Q: What chemical problem does this site on a peptidyl-prolyl cis-trans isomerase pose?

A: A binder must cover an aromatic, greasy pocket while accommodating the charged, largely basic loops around it. All structures and outcomes here are computed, not measured.

Q: The target sequence is: MSNELEIIDLKVGEGKEAVKGALITTHYTGWLEDGTKFDSSIDRGNYFECVIGTGRVIKGWDQGIMGMKVGGKRKLIVPAHLAYGERKMGKIIPANSNLIFEIELFDVKTRD

The starting binder is: QLSEKELKKLAKKAFKEIKKELGIKAGNNFPTLMAADRYADKFVKSEEDKERLIDLIMDLFAEQ

This is the structural model for those sequences.
């Protein structure tokens, strides 16, 4: 079991870079280690918007999306301690779950 | 450790705030779970109460 976040650029974008505090627009799909898909914004047909780098999402996202450029796609392999650790989260994430995400970045808005 | 009554009151408060934050996107999904985690951090200190509160919040979304 890896103790470190794994960041794999599946496609490197050419657009605006995600920086701390930016409002980003993404599509994501998340899986448990056994391949179970627990959620996907693609399946729902709606983007997910969030502020990045400020603790509004799991640590694996804040760390793993930082520096992505619009048009990019990343695979993140998130160890449990950068997600929810020993705590189960509702009926979606079992305790001690490492999580796998694929994240596409569609927009970055900064105050400047 | 908070009583069940206190946790249910907090869960209803968080449910309303998450619906305001996420709108139609709120539901049995990862964004709602992440929001529930943030609101639980805000309302309670112990990890046990936090887990209990998150379960109650997600139960409310499952009921609608």
């Amino acid at each position: 079991m890896s103790n470190e976040l794994e960041i794999i650029d599946l496609k490197v974008g050419e657009g605006k870079e995600a920086v701390k505090g930016a409002l980003i627009t993404t599509h994501y799909t998340g899986w448990l280690e056994d391949g179970t898909k627990f959620d996907s914004s693609i399946d729902r047909g709606n983007y997910f918007e969030c502020v990045i780098g400020t603790g509004r999402v799991i640590k694996g996202w804040d760390q793993g999306i930082m520096g992505m450029k619009v048009g990019g796609k990343r695979k993140l392999i998130v160890p449990a301690h950068l997600a929810y650790g020993e705590r189960k989260m509702g009926k979606i994430i079992p305790a001690n779950s490492n999580l796998i995400f694929e994240i596409e970045l569609f927009d970055v808005k900064t105050r400047d | 450790q908070l009583s069940e009554k206190e946790l249910k009151k907090l869960a209803k408060k968080a449910f309303k705030e998450i619906k305001k934050e996420l709108g139609i996107k709120a539901g049995n999904n990862f964004p709602t779970l992440m929001a529930a985690d943030r609101y639980a951090d805000k309302f309670v200190k112990s990890e046990e109460d936090k887990e209990r509160l998150i379960d109650l919040i997600m139960d409310l979304f499952a009921e609608q």

Each candidate edits the parent, the best binder so far. With aspartate 37 to tyrosine and glutamate 51 to glutamine, how does binding compare?

A: It is predicted to be far worse. Asp37, in the binder's second helix, forms a salt bridge with target Arg87, whereas tyrosine offers a hydrogen bond. Gln51, in the third helix, hydrogen-bonds to target Lys88's backbone but leaves Arg87. Removing acids beside this basic loop may be costly.

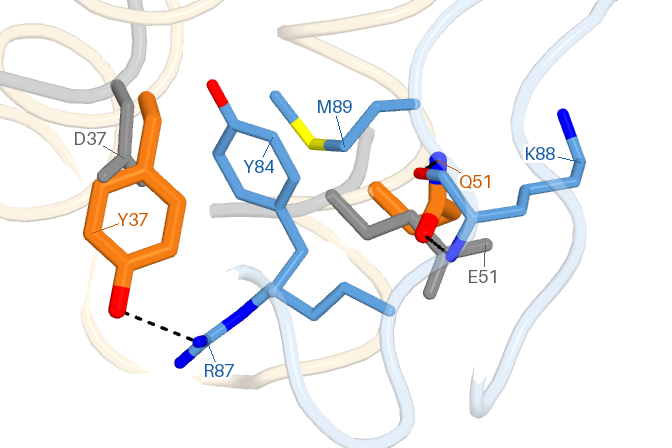
Binder edits Asp37 to Tyr and Glu51 to Gln near target Arg87 and Lys88, with old side chains gray, new ones orange and target residues blue. Only one of the repeated predictions is pictured each time, with dashes for its possible hydrogen bonds; some don't hold up in repeat predictions, and the text doesn't count them.

Q: True or false: alanine 40 to valine, glutamate 47 to asparagine and isoleucine 54 to valine weaken binding.

A: False; predicted binding is tighter, and this becomes the parent. Val40 grazes target Arg87, Asn47 trades a salt bridge for packing there, and Val54 keeps touching target Met89. Binder Glu51 gains a hydrogen bond to target Lys88's backbone. No single edit can be credited.

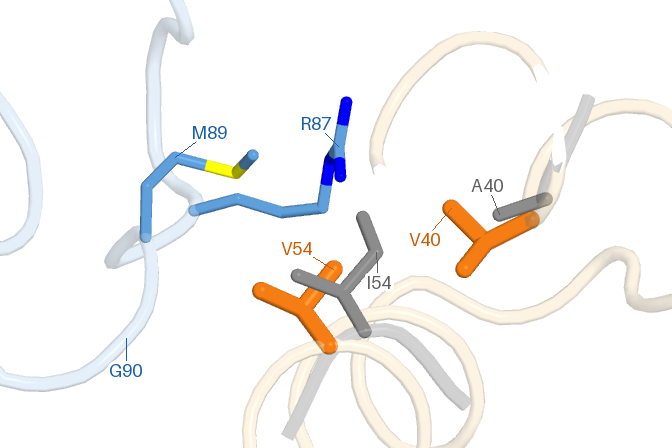
Binder edits Ile54 to Val and Ala40 to Val, with target Arg87 and Met89.

Q: Would asparagine 29 to isoleucine, proline 31 to glutamine and aspartate 37 to histidine beat that parent?

A: Probably not; the prediction falls far short, with no reliable placement. The parent's loop residue Asn29 touches target Arg44, Pro31 sits against target Tyr28 and Phe48, and Asp37 pairs with Arg87. Any of these could matter.

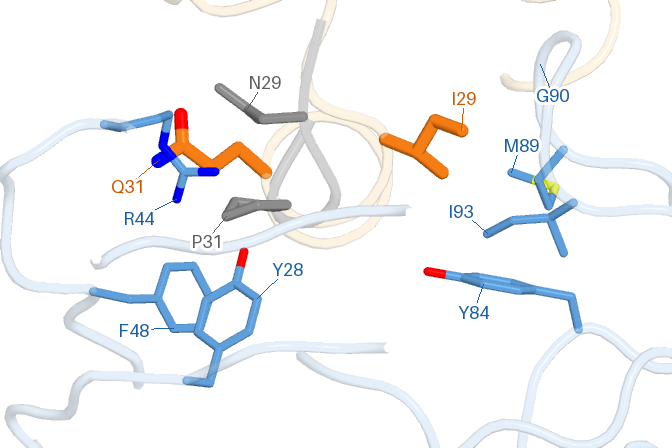
Binder edits Pro31 to Gln and Asn29 to Ile, with target Tyr28, Arg44 and Phe48.

Q: Do lysine 50 to leucine, glutamate 51 to glutamine and aspartate 59 to glutamate gain or lose affinity?

A: They lose predicted affinity. Leu50 removes a like charge near target Arg87, but Gln51 loses the backbone hydrogen bond, and Glu59 makes no lasting contact. Binder Phe30 also leaves target Tyr28 and Trp61, suggesting poorer seating in the pocket.

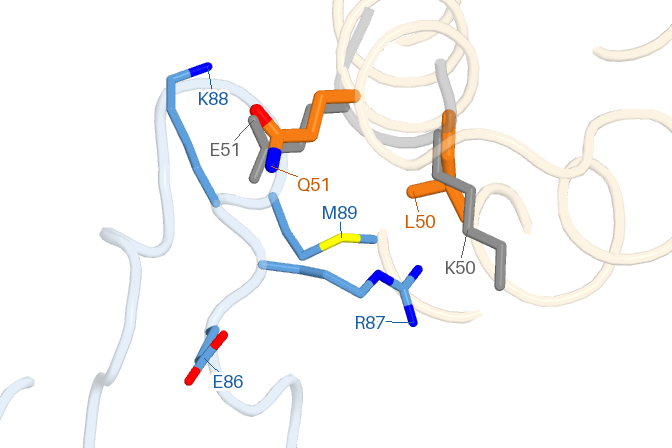
Binder edits Glu51 to Gln and Lys50 to Leu, with target Arg87 and Lys88.

Q: How does binding compare after leucine 33 to tryptophan and glutamate 51 to tryptophan?

A: It is modelled as worse. Trp33 reaches beyond target Met89 to Phe38, Tyr84 and nearby loop residues, but binder Phe30 loses packing on Phe38, Asp39 and Tyr84, so the rings may compete. Trp51 also forfeits the backbone hydrogen bond.

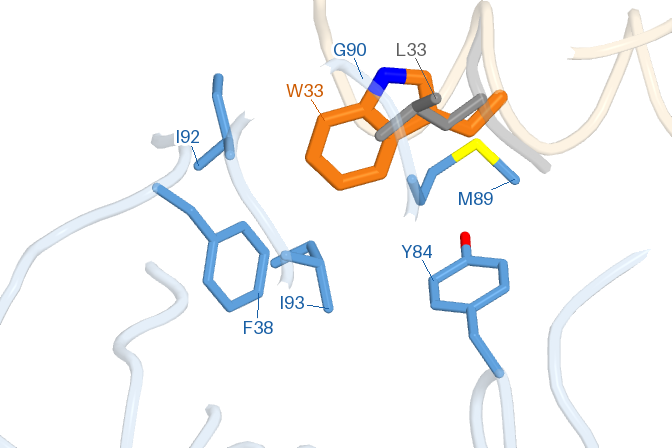
Binder edit Leu33 to Trp, with target Phe38, Tyr84 and Met89.

Q: True or false: phenylalanine 30 to lysine, proline 31 to methionine and valine 54 to threonine weaken binding.

A: True, by a large predicted margin, and the docking becomes uncertain. Phe30 fills the target pocket lined by Tyr28, Phe38, Ile58, Trp61 and Phe101, where burying a charge is probably unfavorable. The parent's packing through Pro31 and Val54 is also at stake.

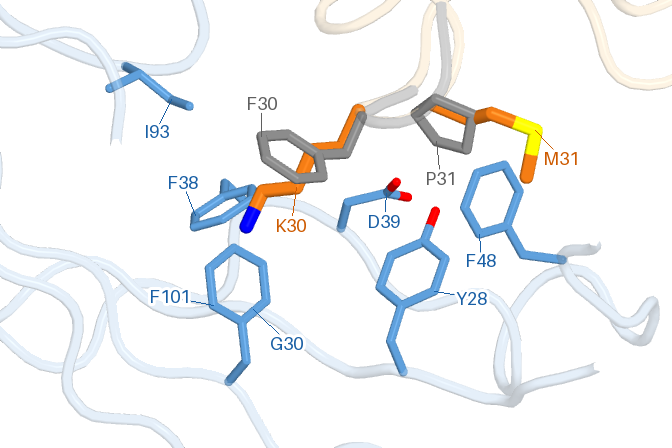
Binder edits Phe30 to Lys and Pro31 to Met, laid onto the parent's pose, with target Tyr28, Phe48 and Phe101.

Q: Would phenylalanine 30 to alanine and arginine 38 to methionine beat the parent?

A: Probably not; computed binding is far weaker. Alanine, presumably too small for the pocket, only brushes target Arg44. Met38 gives up a hydrogen bond to target Arg56's backbone and meets Phe48 and Cys50 as the binder shifts position.

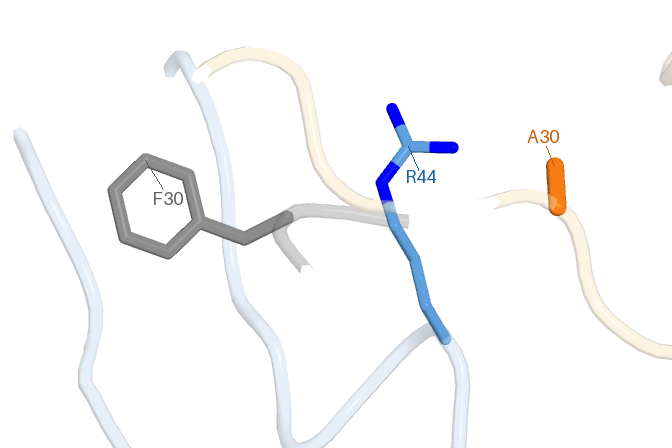
Binder edit Phe30 to Ala near target Arg44, with the old binder laid onto the new pose.

Q: Do arginine 38 to lysine and asparagine 47 to glutamate gain or lose affinity?

A: They lose much predicted affinity. Lys38 hydrogen-bonds to the backbone of target Gly55 instead of Arg56. Glu47 restores its salt bridge with target Arg87, while binder Glu51 loses its hydrogen bond. Those backbone bonds may matter more than the added ion pair.

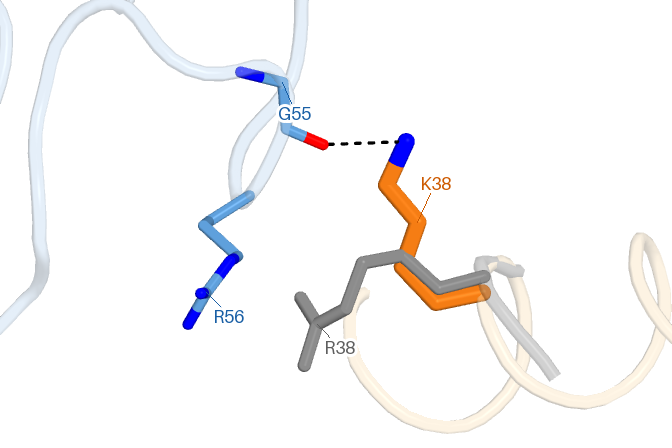
Binder edit Arg38 to Lys, with target Gly55 and Arg56.

Q: How do leucine 33 to asparagine, aspartate 41 to leucine and lysine 50 to valine compare?

A: Predicted binding is far worse. Asn33 puts a polar amide against the target's greasy Met89 and Ile92, plausibly a poor match. Leu41 loses a faint contact with target Arg87, Val50 still touches it, and binder Phe30 leaves target Trp61.

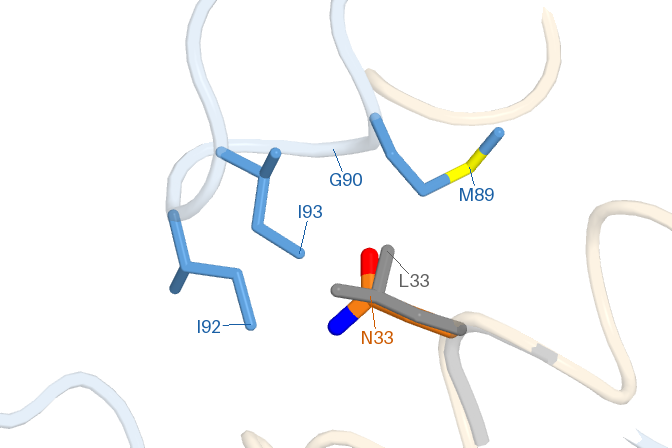
Binder edit Leu33 to Asn, with target Met89 and Ile92.

Q: True or false: phenylalanine 30 to valine and proline 31 to methionine weaken binding.

A: True; it is expected to be far weaker. Val30 keeps the backbone hydrogen bond to target Asp39 but no longer reaches Ile58, Trp61 or Phe101. Met31 retains target Phe48 and loses Tyr28. Hydrophobicity without the right shape seems insufficient.

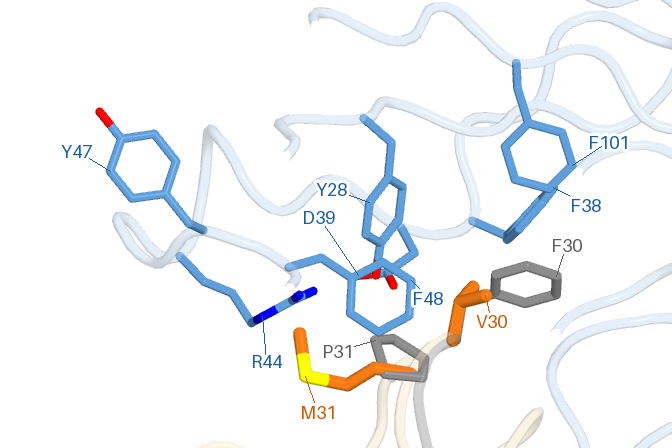
Binder edits Phe30 to Val and Pro31 to Met, with target Tyr28, Asp39, Phe48 and Phe101.

Q: Would leucine 33 to phenylalanine and asparagine 47 to tryptophan beat the parent?

A: Probably not; they fall far short in the prediction. Phe33 adds target Ile92 and Ile93, but binder Phe30 loses Tyr84 and Ile93, and binder Pro31 loses Tyr28, again suggesting crowding. Trp47 leaves target Arg87 and just skims Glu86.

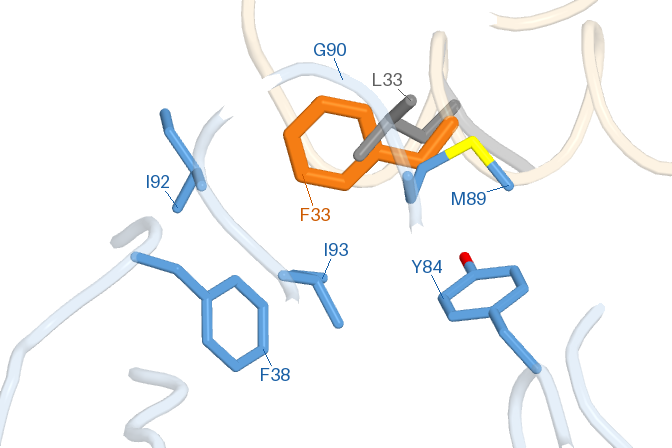
Binder edit Leu33 to Phe, with target Met89, Ile92 and Ile93.

Q: Do asparagine 29 to alanine and glutamate 51 to tyrosine gain or lose affinity?

A: The predicted loss is large. Ala29 only grazes target Arg44 and its surroundings, and Tyr51 loses the hydrogen bond to target Lys88. Binder Asn47 and Lys50 both leave Arg87, suggesting a looser third helix.

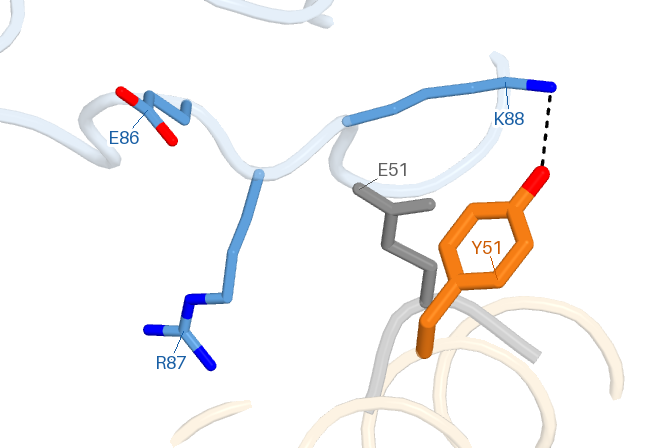
Binder edit Glu51 to Tyr, with target Arg87 and Lys88.

Q: How do glutamate 21 to arginine, glutamate 51 to leucine and aspartate 55 to leucine compare?

A: They are computed to bind far worse, without a dependable arrangement. In the parent, first-helix Glu21 lies near target Arg56, while Glu51 and Asp55 engage target Lys88. Removing all these acids probably spoils the charge match.

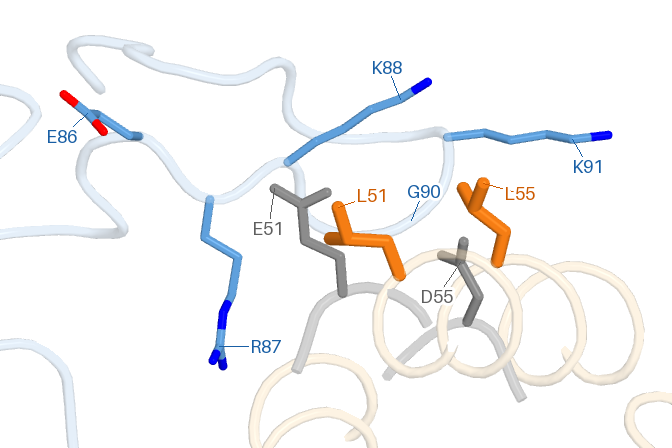
Binder edits Glu51 to Leu and Asp55 to Leu, with target Arg87 and Lys88.

Q: True or false: methionine 34 to glutamine and arginine 38 to glutamine weaken binding.

A: True, and greatly so in the model. Met34 covers target Phe48, Val57 and Ile58, whereas polar glutamine keeps only Val57. Gln38, like lysine earlier, moves its backbone hydrogen bond from target Arg56 to Gly55. Both changes could contribute.

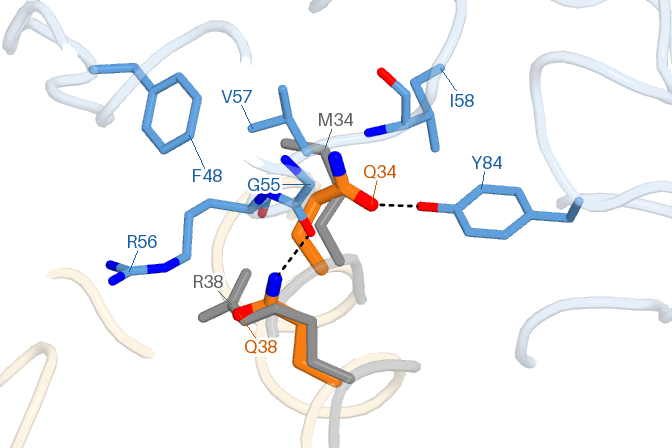
Binder edits Met34 to Gln and Arg38 to Gln, with target Phe48, Gly55, Arg56 and Val57.

Q: Would aspartate 41 to lysine and aspartate 55 to glutamate beat the parent?

A: Most likely, yes; predicted binding improves, making this the parent. Lys41 puts a like charge near target Arg87, and Glu55 exchanges a salt bridge with target Lys88 for a glancing contact with Gly90. Binder Leu33 gains target Ile93, but the contacts do not really explain the improvement.

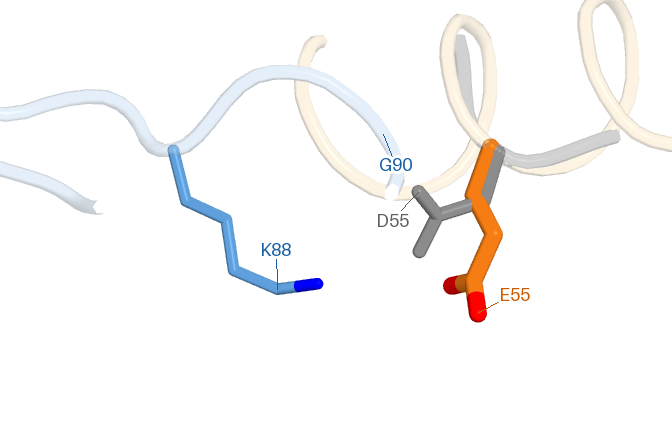
Binder edit Asp55 to Glu, with target Lys88 and Gly90.

Q: Do proline 31 to tyrosine, aspartate 37 to glutamine and arginine 38 to lysine gain or lose affinity?

A: Predicted affinity drops sharply, and no convincing complex emerges. The edits replace a compact ring against target Tyr28 and Phe48, the acid paired with Arg87, and the hydrogen-bond donor to Arg56. Their effects cannot be separated.

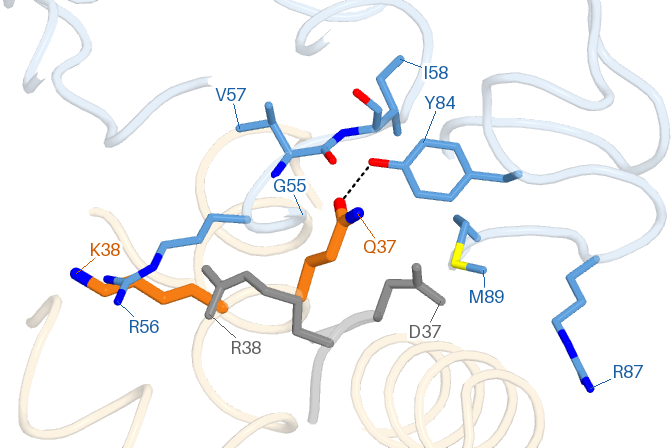
Binder edits Asp37 to Gln and Arg38 to Lys, with target Arg56 and Arg87.

Q: How do leucine 33 to isoleucine, lysine 50 to leucine and glutamate 51 to proline compare?

A: Binding is predicted to be worse. Ile33 swaps target Ile93 for Tyr84, and Leu50 scarcely reaches target Arg87. Pro51 loses the hydrogen bond to target Lys88 and may distort its helix.

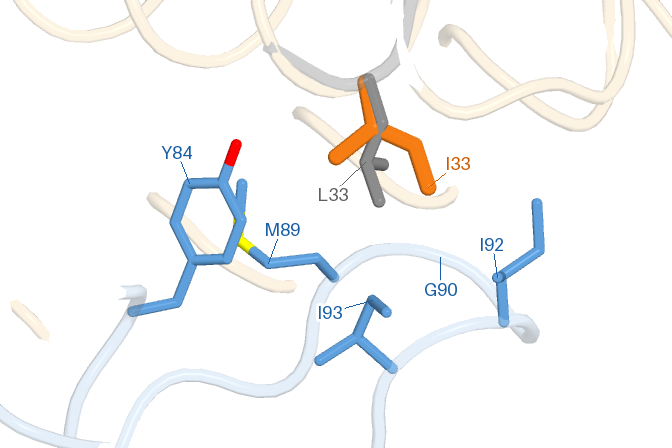
Binder edit Leu33 to Ile, with target Tyr84, Met89 and Ile93.

Q: True or false: methionine 34 to glutamine and aspartate 37 to glutamine weaken binding.

A: True; the prediction is far worse, with the binder's position unresolved. Neutral amides probably replace neither Met34's greasy contact with target Phe48, Val57 and Ile58 nor Asp37's salt bridge with Arg87.

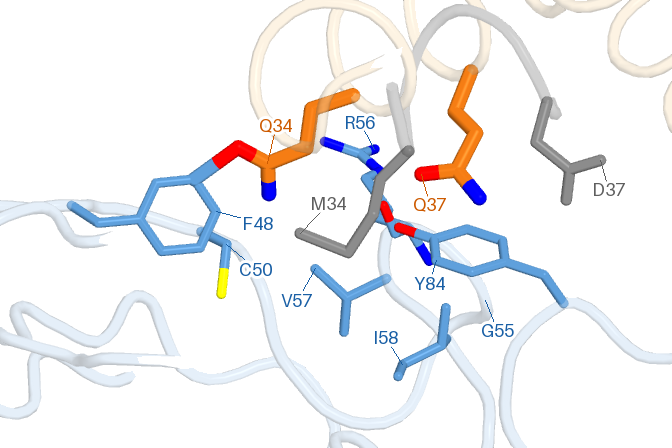
Binder edits Met34 to Gln and Asp37 to Gln, with target Phe48, Val57 and Ile58.

Q: Which design is best overall?

A: The parent carrying Val40, Lys41, Asn47, Val54 and Glu55. It is predicted to bind far better than the start, with a confidently modelled interface.

Its sequence is: QLSEKELKKLAKKAFKEIKKELGIKAGNNFPTLMAADRYVKKFVKSNEDKERLVELIMDLFAEQ

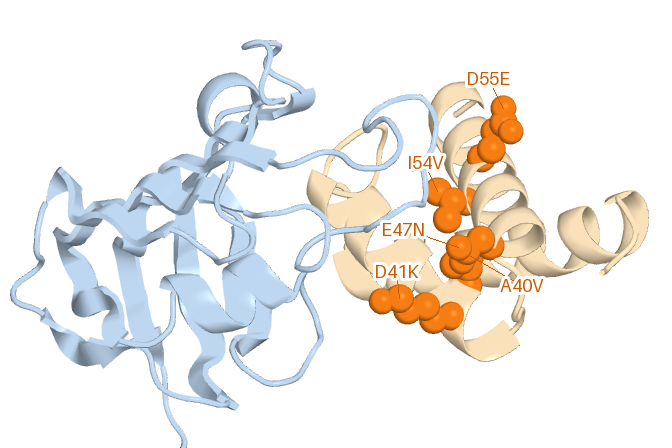
The final complex, with target pale blue, binder pale orange and side chains that differ from the start as orange spheres.

Q: What does this target want from a binder?

A: The predictions favor Phe30's aromatic ring in the pocket, flanked by compact Pro31 and greasy Leu33 and Met34. Around that core, they favor acidic Asp37 pairing with target Arg87, and Arg38 and Glu51 hydrogen-bonding to the backbones of target Arg56 and Lys88. Since the edits come in groups, these preferences are inferences. The predictions argue against shrinking or charging binder position 30, putting large rings at 33 or polar groups at 33 and 34, and replacing the acids at 37 and 51.